The starting design is an antibody Fv that sits across helices and loops of a putative microplusin from Ixodes ticks.

Target sequence: MKALLFTMTALLLCYSSVSLDYCELEYPDLHKWAVCVGLHSSVNLRTRILEVGKTLSCRNFLCTFGKFCLEGSPDMVLPVHFTAERIAELVTLWKECNLGN

Starting design: VH: EVQLVQSGAEVKKPGESLRISCKGSGYDFTRGSIEWVRQMPGKGLEWMGDIYPKDSDTNYSPSFQGHVTISADKSISTAYLQWSSLKASDTAMYYCARSVRGGGPVMQYWGQGTLVTVSS VL: DIVMTQTPLSLPVTPGEPASISCKSSQSLYQEDFDVNLLTWYLQKPGQSPQLLIYWASNRFSGVPDRFSGSGSGTDFTLKISRVEAEDVGVYYCQNTYTLPYTFGQGTKLEIK

A model of the two together, with the target as the first chain:
């Protein structure tokens, strides 16, 4: 049971990271998600997104996330810019913002 | 690495049907869209349309609406461009390209092209 | 449909000199939510598929040399090459990536004179 649970938990964490599919949103829904992240993110996450945005010459989160999509898939790009804790918060916001439906 | 490999050159007569293919590799084919671009001999680029292979959502340029069909089979990571009845004016190079949806319809990766020659 | 007009259509240059290509759109390509202009530049080298150079008017794609730069806003856009090299020969296209249909300009053929 514990070994199976650990295996299932590890697979679910990997699957959740891959399922953060904001790059597959059409522009109107990407805009909504970026706004939702801006409204509901922690100060820690929001501050880091703003820092990264400055290096990309972006003045808003929509520009920042759009440029991430042009860099590569979220599972490859997000770890370059964010800690695991911040990525976990982005995964939570993905689910809470209800934009994948 | 992302690659798009297109089917080989075709020589056809007017009125014949044709389907050409674009196979993606090195990425999840259900992520991002496939764009089709025509280049007539000695001419510039023309956007024909696109498809999102995940759900087959398809857009056509008005110039090509009703003349070509864009489709995809995500189980084999392949997009298609097809004609039910070719015209001599369909003689051109045809490119497929991959774009990401979240970054806009920016064509980052291109296939090698498929030359279609339609002549009597 | 948004009409994309490039000038010049033919651009002979001496190696090492700058080059400049204009692209004008019949409608604004400025997307105010992104605060960017959805205009894309491609290069098609002789006998090759097109390749992405600049996206969103001014952002170089990965691997594009920094001698290439894009600028402009609204309806007026410019691609600049600070010092032309022999490998820069080909046809340059701008594209409306703002709204359907995603129309291209006519192309500008850059040649070594």
């Amino acid at each position: 049971m514990k070994a199976l649970l650990f295996t299932m938990t590890a697979l679910l964490l990997c699957y959740s990271s891959v399922s953060l599919d904001y790059c597959e949103l059409e522009y109107p829904d990407l805009h909504k998600w970026a706004v939702c992240v801006g409204l509901h993110s922690s100060v820690n996450l929001r501050t880091r997104i703003l820092e990264v945005g400055k290096t990309l010459s972006c003045r808003n989160f929509l520009c920042t996330f759009g440029k991430f999509c042009l860099e590569g898939s979220p599972d490859m790009v997000l770890p370059v810019h964010f800690t695991a804790e911040r990525i976990a918060e982005l995964v939570t916001l993905w689910k809470e913002c209800n934009l994948g439906n | 690495e992302v690659q798009l490999v297109q089917s080989g050159a075709e020589v056809k007569k007017p009125g014949e049907s044709l389907r050409i293919s674009c196979k993606g590799s090195g990425y999840d084919f259900t992520r991002g869209s496939i764009e089709w671009v025509r280049q007539m001999p000695g001419k510039g680029l023309e956007w024909m349309g696109d498809i999102y292979p995940k759900d087959s959502d398809t857009n056509y340029s008005p110039s090509f609406q009703g003349h070509v069909t864009i489709s995809a089979d995500k189980s084999i990571s392949t997009a298609y461009l097809q004609w039910s009845s070719l015209k001599a004016s369909d003689t051109a190079m045809y490119y497929c390209a991959r774009s990401v949806r979240g970054g806009g319809p920016v064509m980052q990766y291109w296939g090698q092209g498929t030359l279609v020659t339609v002549s009597s | 449909d948004i009409v994309m007009t490039q000038t010049p259509l033919s651009l002979p240059v001496t190696p090492g000199e700058p080059a400049s290509i204009s692209c004008k759109s019949s409608q604004s390509l400025y997307q105010e939510d992104f605060d960017v202009n959805l205009l894309t530049w491609y290069l098609q080298k002789p006998g090759q598929s097109p390749q992405l150079l600049i996206y969103w008017a001014s952002n170089r794609f990965s691997g594009v040399p920094d001698r290439f730069s894009g600028s402009g806003s609204g309806t007026d856009f410019t691609l600049k090459i600070s010092r032309v090299e022999a490998e820069d020969v080909g046809v340059y296209y701008c594209q409306n990536t703002y709204t359907l249909p995603y129309t291209f300009g006519q192309g500008t053929k850059l040649e070594i004179k």

VH meets the target's acidic D21, E24 and E26, while VL's first loop reaches Y27, H31 and the region around N60. Both chains close around target L70. Numbering runs sequentially along each chain, without an antibody scheme. Every structure and outcome here is computed rather than measured.

## VH Y52N and VL Q31L

VH Y52 hydrogen-bonds to target E24, and VL Q31 grazes target Y27. How does affinity compare if both are replaced?

It is predicted to be lower, so the starting design remains the incumbent, our best so far. The mutant cannot be placed reliably on the target, and either mutation could be responsible.

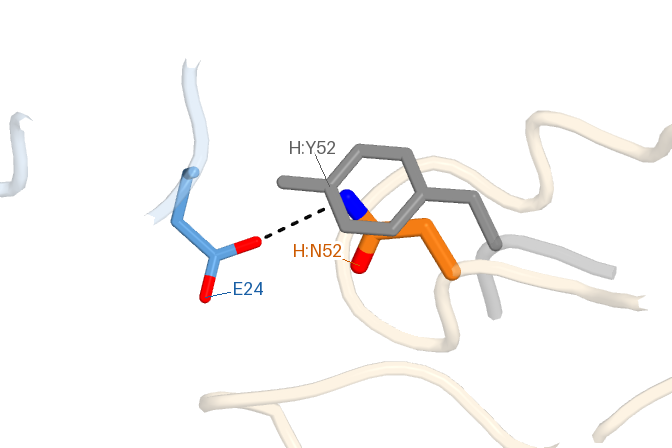
VH Y52N beside target E24, with the old side chain gray, the new one orange and the target blue. These views use one predicted model apiece and draw its polar contacts as dashes; some don't hold up in repeat predictions, and the text doesn't count them.

## VL F34Y/N59D

VL F34 lies against target Y27 and L62, with a backbone hydrogen bond to N60. VL N59 hydrogen-bonds to target K67. Does this pair of mutations enhance binding?

Yes, predicted binding improves, and both carry forward. Y34 keeps the packing, though the backbone bond is absent here, and D59 forms a salt bridge with K67. Charge pairing is a plausible benefit, but neither mutation is tested alone.

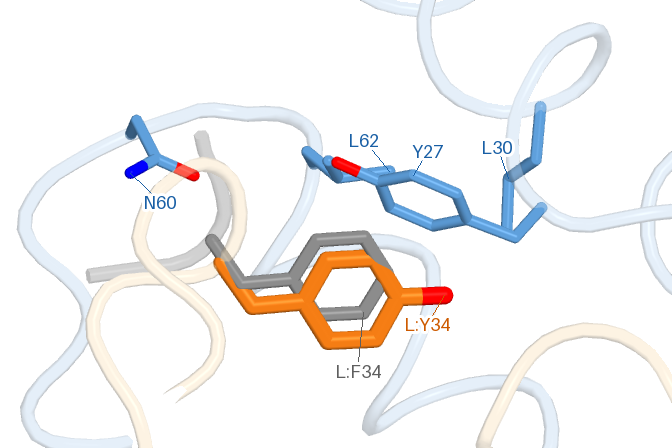
VL F34Y with target Y27, L30, N60 and L62.

## VL Y34I

The ring of VL Y34 rests on target Y27 and L62. Does binding rise with isoleucine there?

No, it falls sharply in the prediction, and no dependable pose emerges. A shorter, branched side chain probably cannot replace the ring's broad surface.

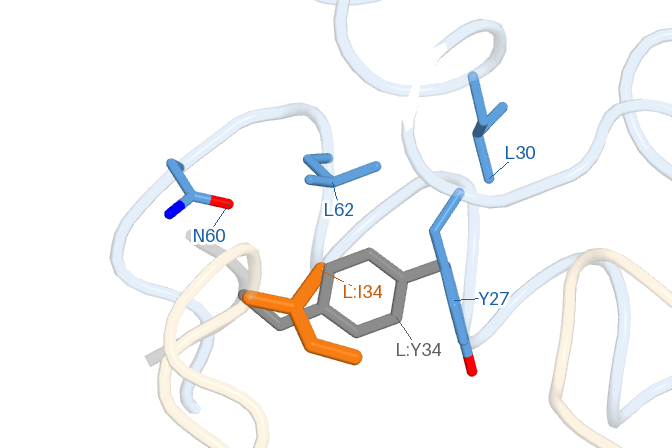
VL Y34I with target Y27, L30, N60 and L62.

## VL D33K/D35Q

VL D33 hydrogen-bonds to target Y27, touches H31 and makes a backbone bond to N60. VL D35 forms a salt bridge with target R59. Would lysine and glutamine improve on the incumbent?

No, they are predicted to be a large step backward, with no trustworthy pose. Removing both acids likely sacrifices the Y27 bond and puts positive charge near an unpaired R59.

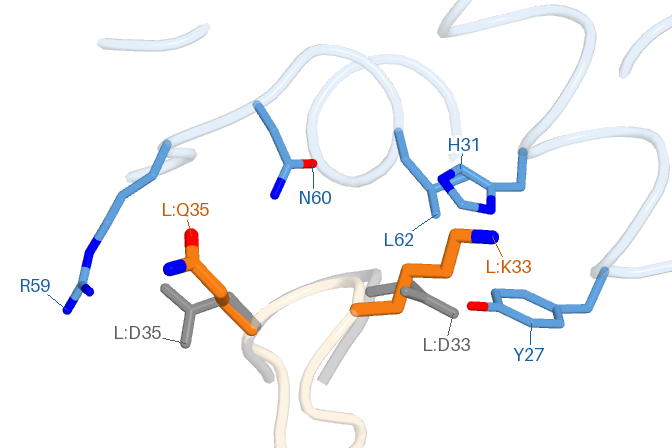
VL D33K/D35Q laid onto the incumbent's pose, with target Y27, H31, R59, N60 and L62.

## VH G103Y and VL Y34T

VH G103, in CDR-H3, skims target G66, C69 and L70, while VL Y34 covers target Y27 and L62. Is this mutant tighter or looser?

Much looser, by prediction, and its placement is uncertain. Crowding at VH 103 and loss of the VL ring are both plausible causes.

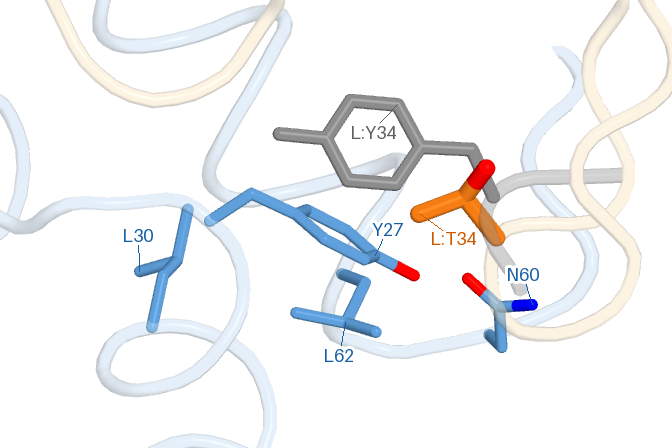
VL Y34T with target Y27, L30, N60 and L62.

## VL L38F

VL L38, in CDR-L1, makes no consistent contact with the target. Imagine changing only this residue to phenylalanine: how would affinity compare?

Predicted affinity is higher, and this becomes the incumbent. F38 makes no consistent contact either, so the contacts do not explain the gain.

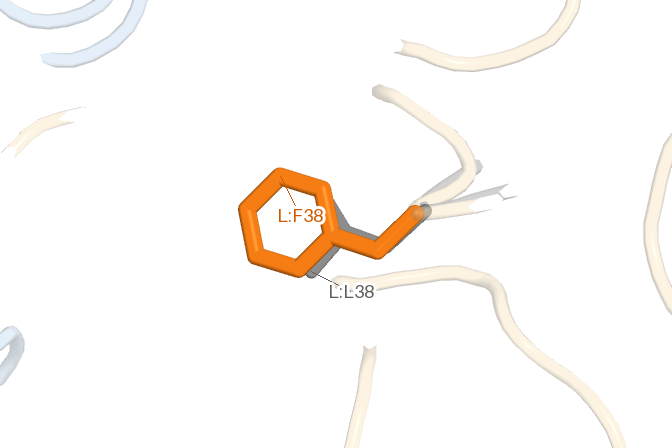
VL L38F, with no target residue close enough to draw.

## VH R31K

VH R31, in CDR-H1, forms salt bridges with target D21 and D75 and leans on E24. Does lysine enhance binding?

Yes, computed binding improves, and the mutation stays. K31 keeps the D21 bridge and E24 packing but gives up D75. Lysine preserves the positive charge this acidic patch invites, though the contacts do not show why it beats arginine.

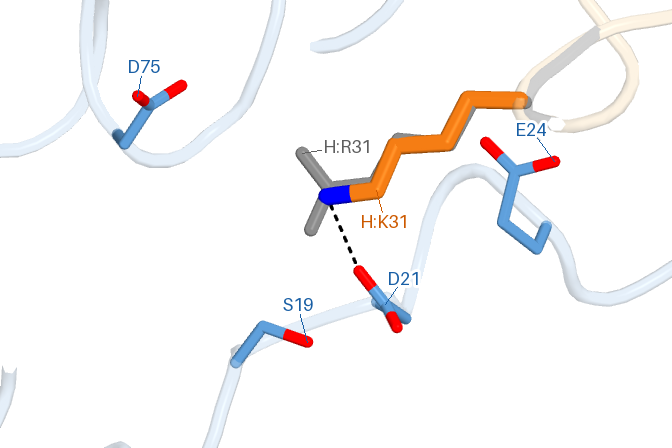
VH R31K with target S19, D21, E24 and D75.

## VH V100I and VL Y34F

VH V100 nestles against target C69 and L70, and VL Y34 against target Y27 and L62. Does binding rise when one gains a carbon and the other loses its hydroxyl?

No, predicted binding drops steeply, without a reliable pose. Phenylalanine was accommodated in the starting design, which casts suspicion on isoleucine's added bulk, but the hydroxyl may matter too.

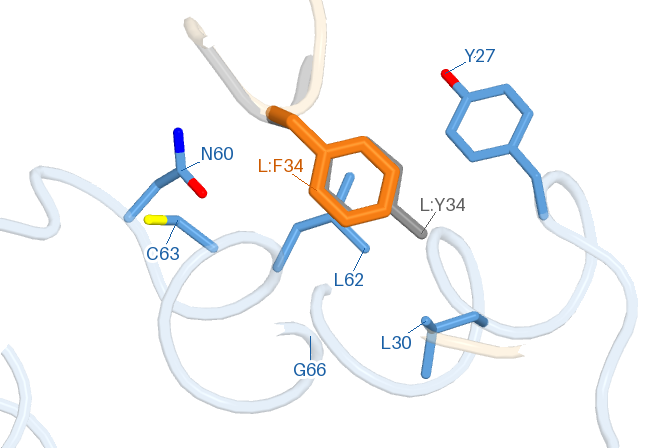
VL Y34F with target Y27, L30, N60, L62, C63 and G66.

## VL D33F

VL D33 touches target Y27 and H31 and hydrogen-bonds to Y27. Would phenylalanine be an improvement?

No, it is a predicted step backward. F33 keeps the packing and the backbone bond to target N60, but its side chain cannot hydrogen-bond. VL Q31 also loses its bond to Y27, and VH R101 its packing against target E26. Y27 seems to want polar partners here.

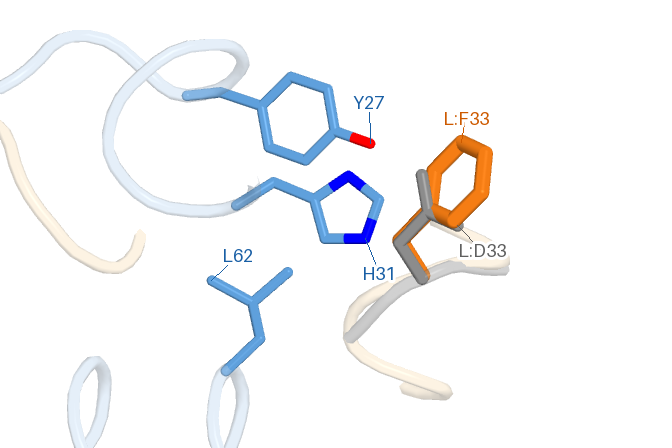
VL D33F with target Y27, H31 and L62.

## VH D57E and VL Q31K

VH D57 sits near the like-charged target E26. In the incumbent, VL Q31 rests against target Y27 and hydrogen-bonds to it. Is the mutant tighter or looser?

It is modelled as looser. E57 leaves the two negative charges close, and K31 only brushes Y27. The pair apparently gives up a useful contact without relieving the repulsion.

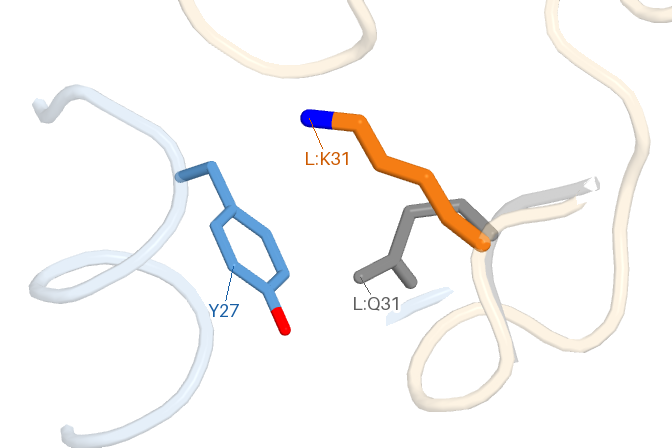
VL Q31K with target Y27.

## VL F61I

VL F61, in CDR-L2, makes only glancing contact with target L70. How would affinity compare with isoleucine in its place?

Predicted affinity is far lower. I61 grazes L70 as before, and VL Y55 even gains packing against target K67. These contacts do not account for the loss.

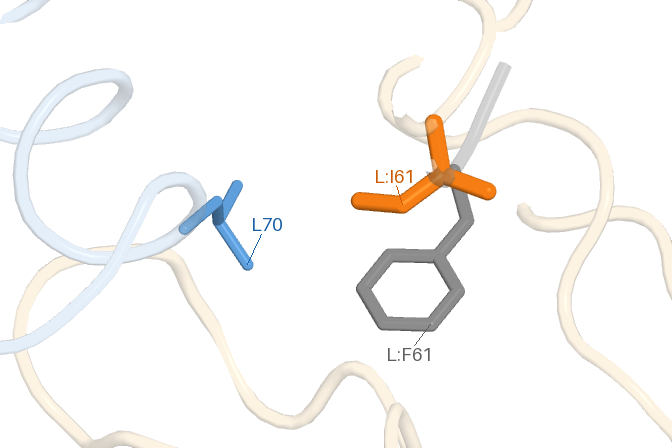
VL F61I with target L70.

## VH G103L

VH G103 now lies just within reach of target L30, G66 and L70. Does leucine enhance binding?

No, it greatly reduces predicted binding. L103 presses against target L30, G66 and C69, and VH K31 gains packing with target D21. However, VH R101 loses its packing with target E24, and VH G102 its backbone-to-backbone bond with target C23. The added bulk probably shifts CDR-H3 out of position.

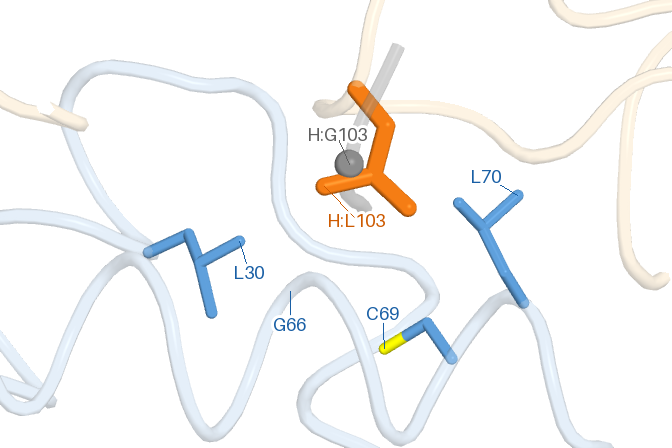
VH G103L with target L30, G66, C69 and L70.

## VH D55T and VL L100R

Neither VH D55, in CDR-H2, nor VL L100, in CDR-L3, consistently touches the target. Does binding rise when both change?

Yes, it is predicted to rise, giving a new incumbent. R100 reaches target E26 to form a salt bridge, VH D57 no longer sits close to that acid, and T55 makes no lasting contact. Both mutations make the binder's net charge more positive, which likely suits this acidic patch, so the credit cannot be divided.

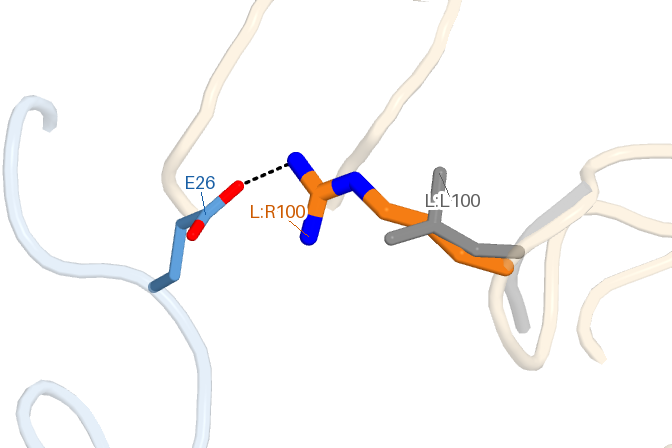
VL L100R with target E26.

## VL Y34V

VL Y34 lies on target Y27 and L62 and now makes a backbone bond to N60. Is the valine mutant tighter or looser?

Far looser, in the model. V34 keeps L62 and N60 but trades Y27 for H31. VL D33 loses its hold on Y27 and N60, although VL F38 picks up contact with Y27. The ring at 34 seems to help seat the surrounding loop.

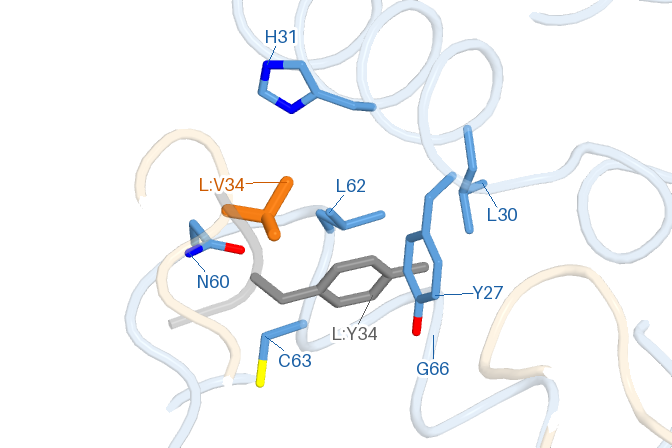
VL Y34V with target Y27, L30, H31, N60, L62, C63 and G66.

## VH Y52F and VL D33A

VH Y52 hydrogen-bonds to target E24, and VL D33 to target Y27. How does affinity compare with nonpolar residues at both positions?

It is computed to be much lower. F52 and A33 still touch those partners, but both side-chain bonds vanish. VH G32 and R101 also lose hydrogen bonds to E24, and VH V100 slips off target L70. New contacts, including a salt bridge from VH K54 to E24, apparently cannot replace this network.

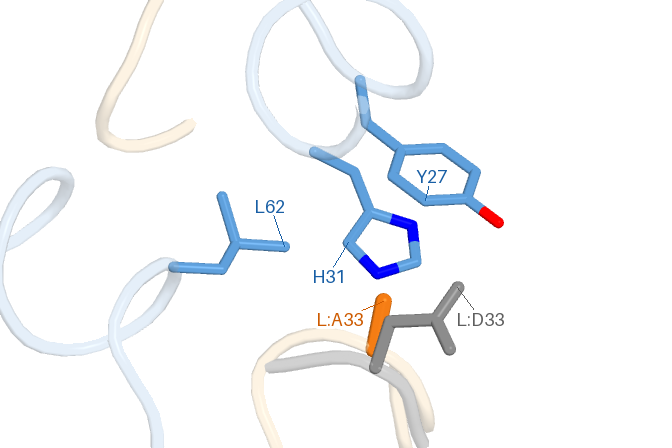
VL D33A with target Y27, H31 and L62.

## VH T30H/Y52K

VH T30 lightly touches target E24, the hydrogen-bond partner of VH Y52. Does this pair enhance binding?

No, predicted binding is greatly reduced. H30 remains peripheral, while K52 forms a salt bridge with E24 and bonds to its backbone. Yet VH R101 loses its E24 contacts, VH D57 again approaches target E26, and packing against target L70 passes from VH V100 to Q108. Lysine may win E24 at the expense of CDR-H3, though its effect is not isolated.

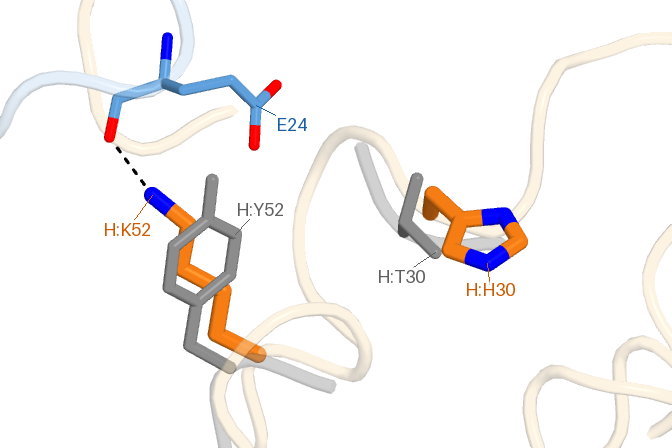
VH T30H/Y52K with target E24.

## What this target wants

The best design carries VH R31K/D55T and VL F34Y/L38F/N59D/L100R. It is predicted to bind far better than the start, with a confidently modelled interface.

Final design: VH: EVQLVQSGAEVKKPGESLRISCKGSGYDFTKGSIEWVRQMPGKGLEWMGDIYPKTSDTNYSPSFQGHVTISADKSISTAYLQWSSLKASDTAMYYCARSVRGGGPVMQYWGQGTLVTVSS VL: DIVMTQTPLSLPVTPGEPASISCKSSQSLYQEDYDVNFLTWYLQKPGQSPQLLIYWASDRFSGVPDRFSGSGSGTDFTLKISRVEAEDVGVYYCQNTYTRPYTFGQGTKLEIK

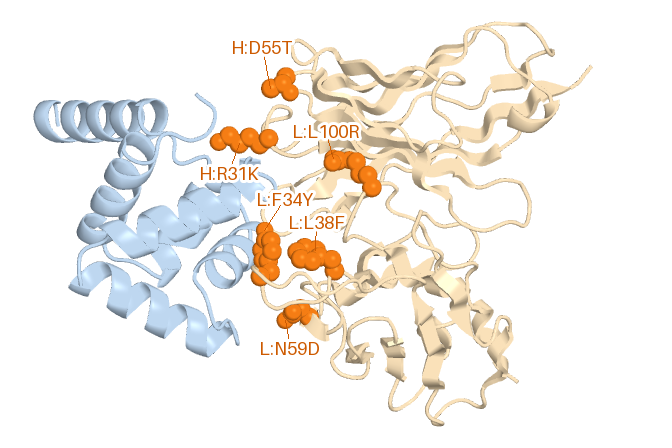
The final complex, with the target pale blue, the binder pale orange and side chains that differ from the start as orange spheres.

The predictions favor complementary charges. VH K31, VH R101 and VL R100 face the target's acidic D21, E24 and E26, while VL D35 and D59 pair with target R59 and K67.

Around target Y27, they favor an aromatic ring at VL 34 beside the hydrogen-bonding VL Q31 and D33. Tyrosine looks safest at VH 52, although its replacements all come with a second mutation. Target L70 sits among the hydrophobic surfaces of VH V100 and V106 and VL Y55 and W56. Phenylalanine is favored at VL 38 and 61 despite little direct contact.

The changes to avoid are small or branched residues at VL 34, loss of the acid at VL 33, and bulk in place of VH G103. In these predictions, a new contact is a poor trade when the hydrogen bonds around it come undone.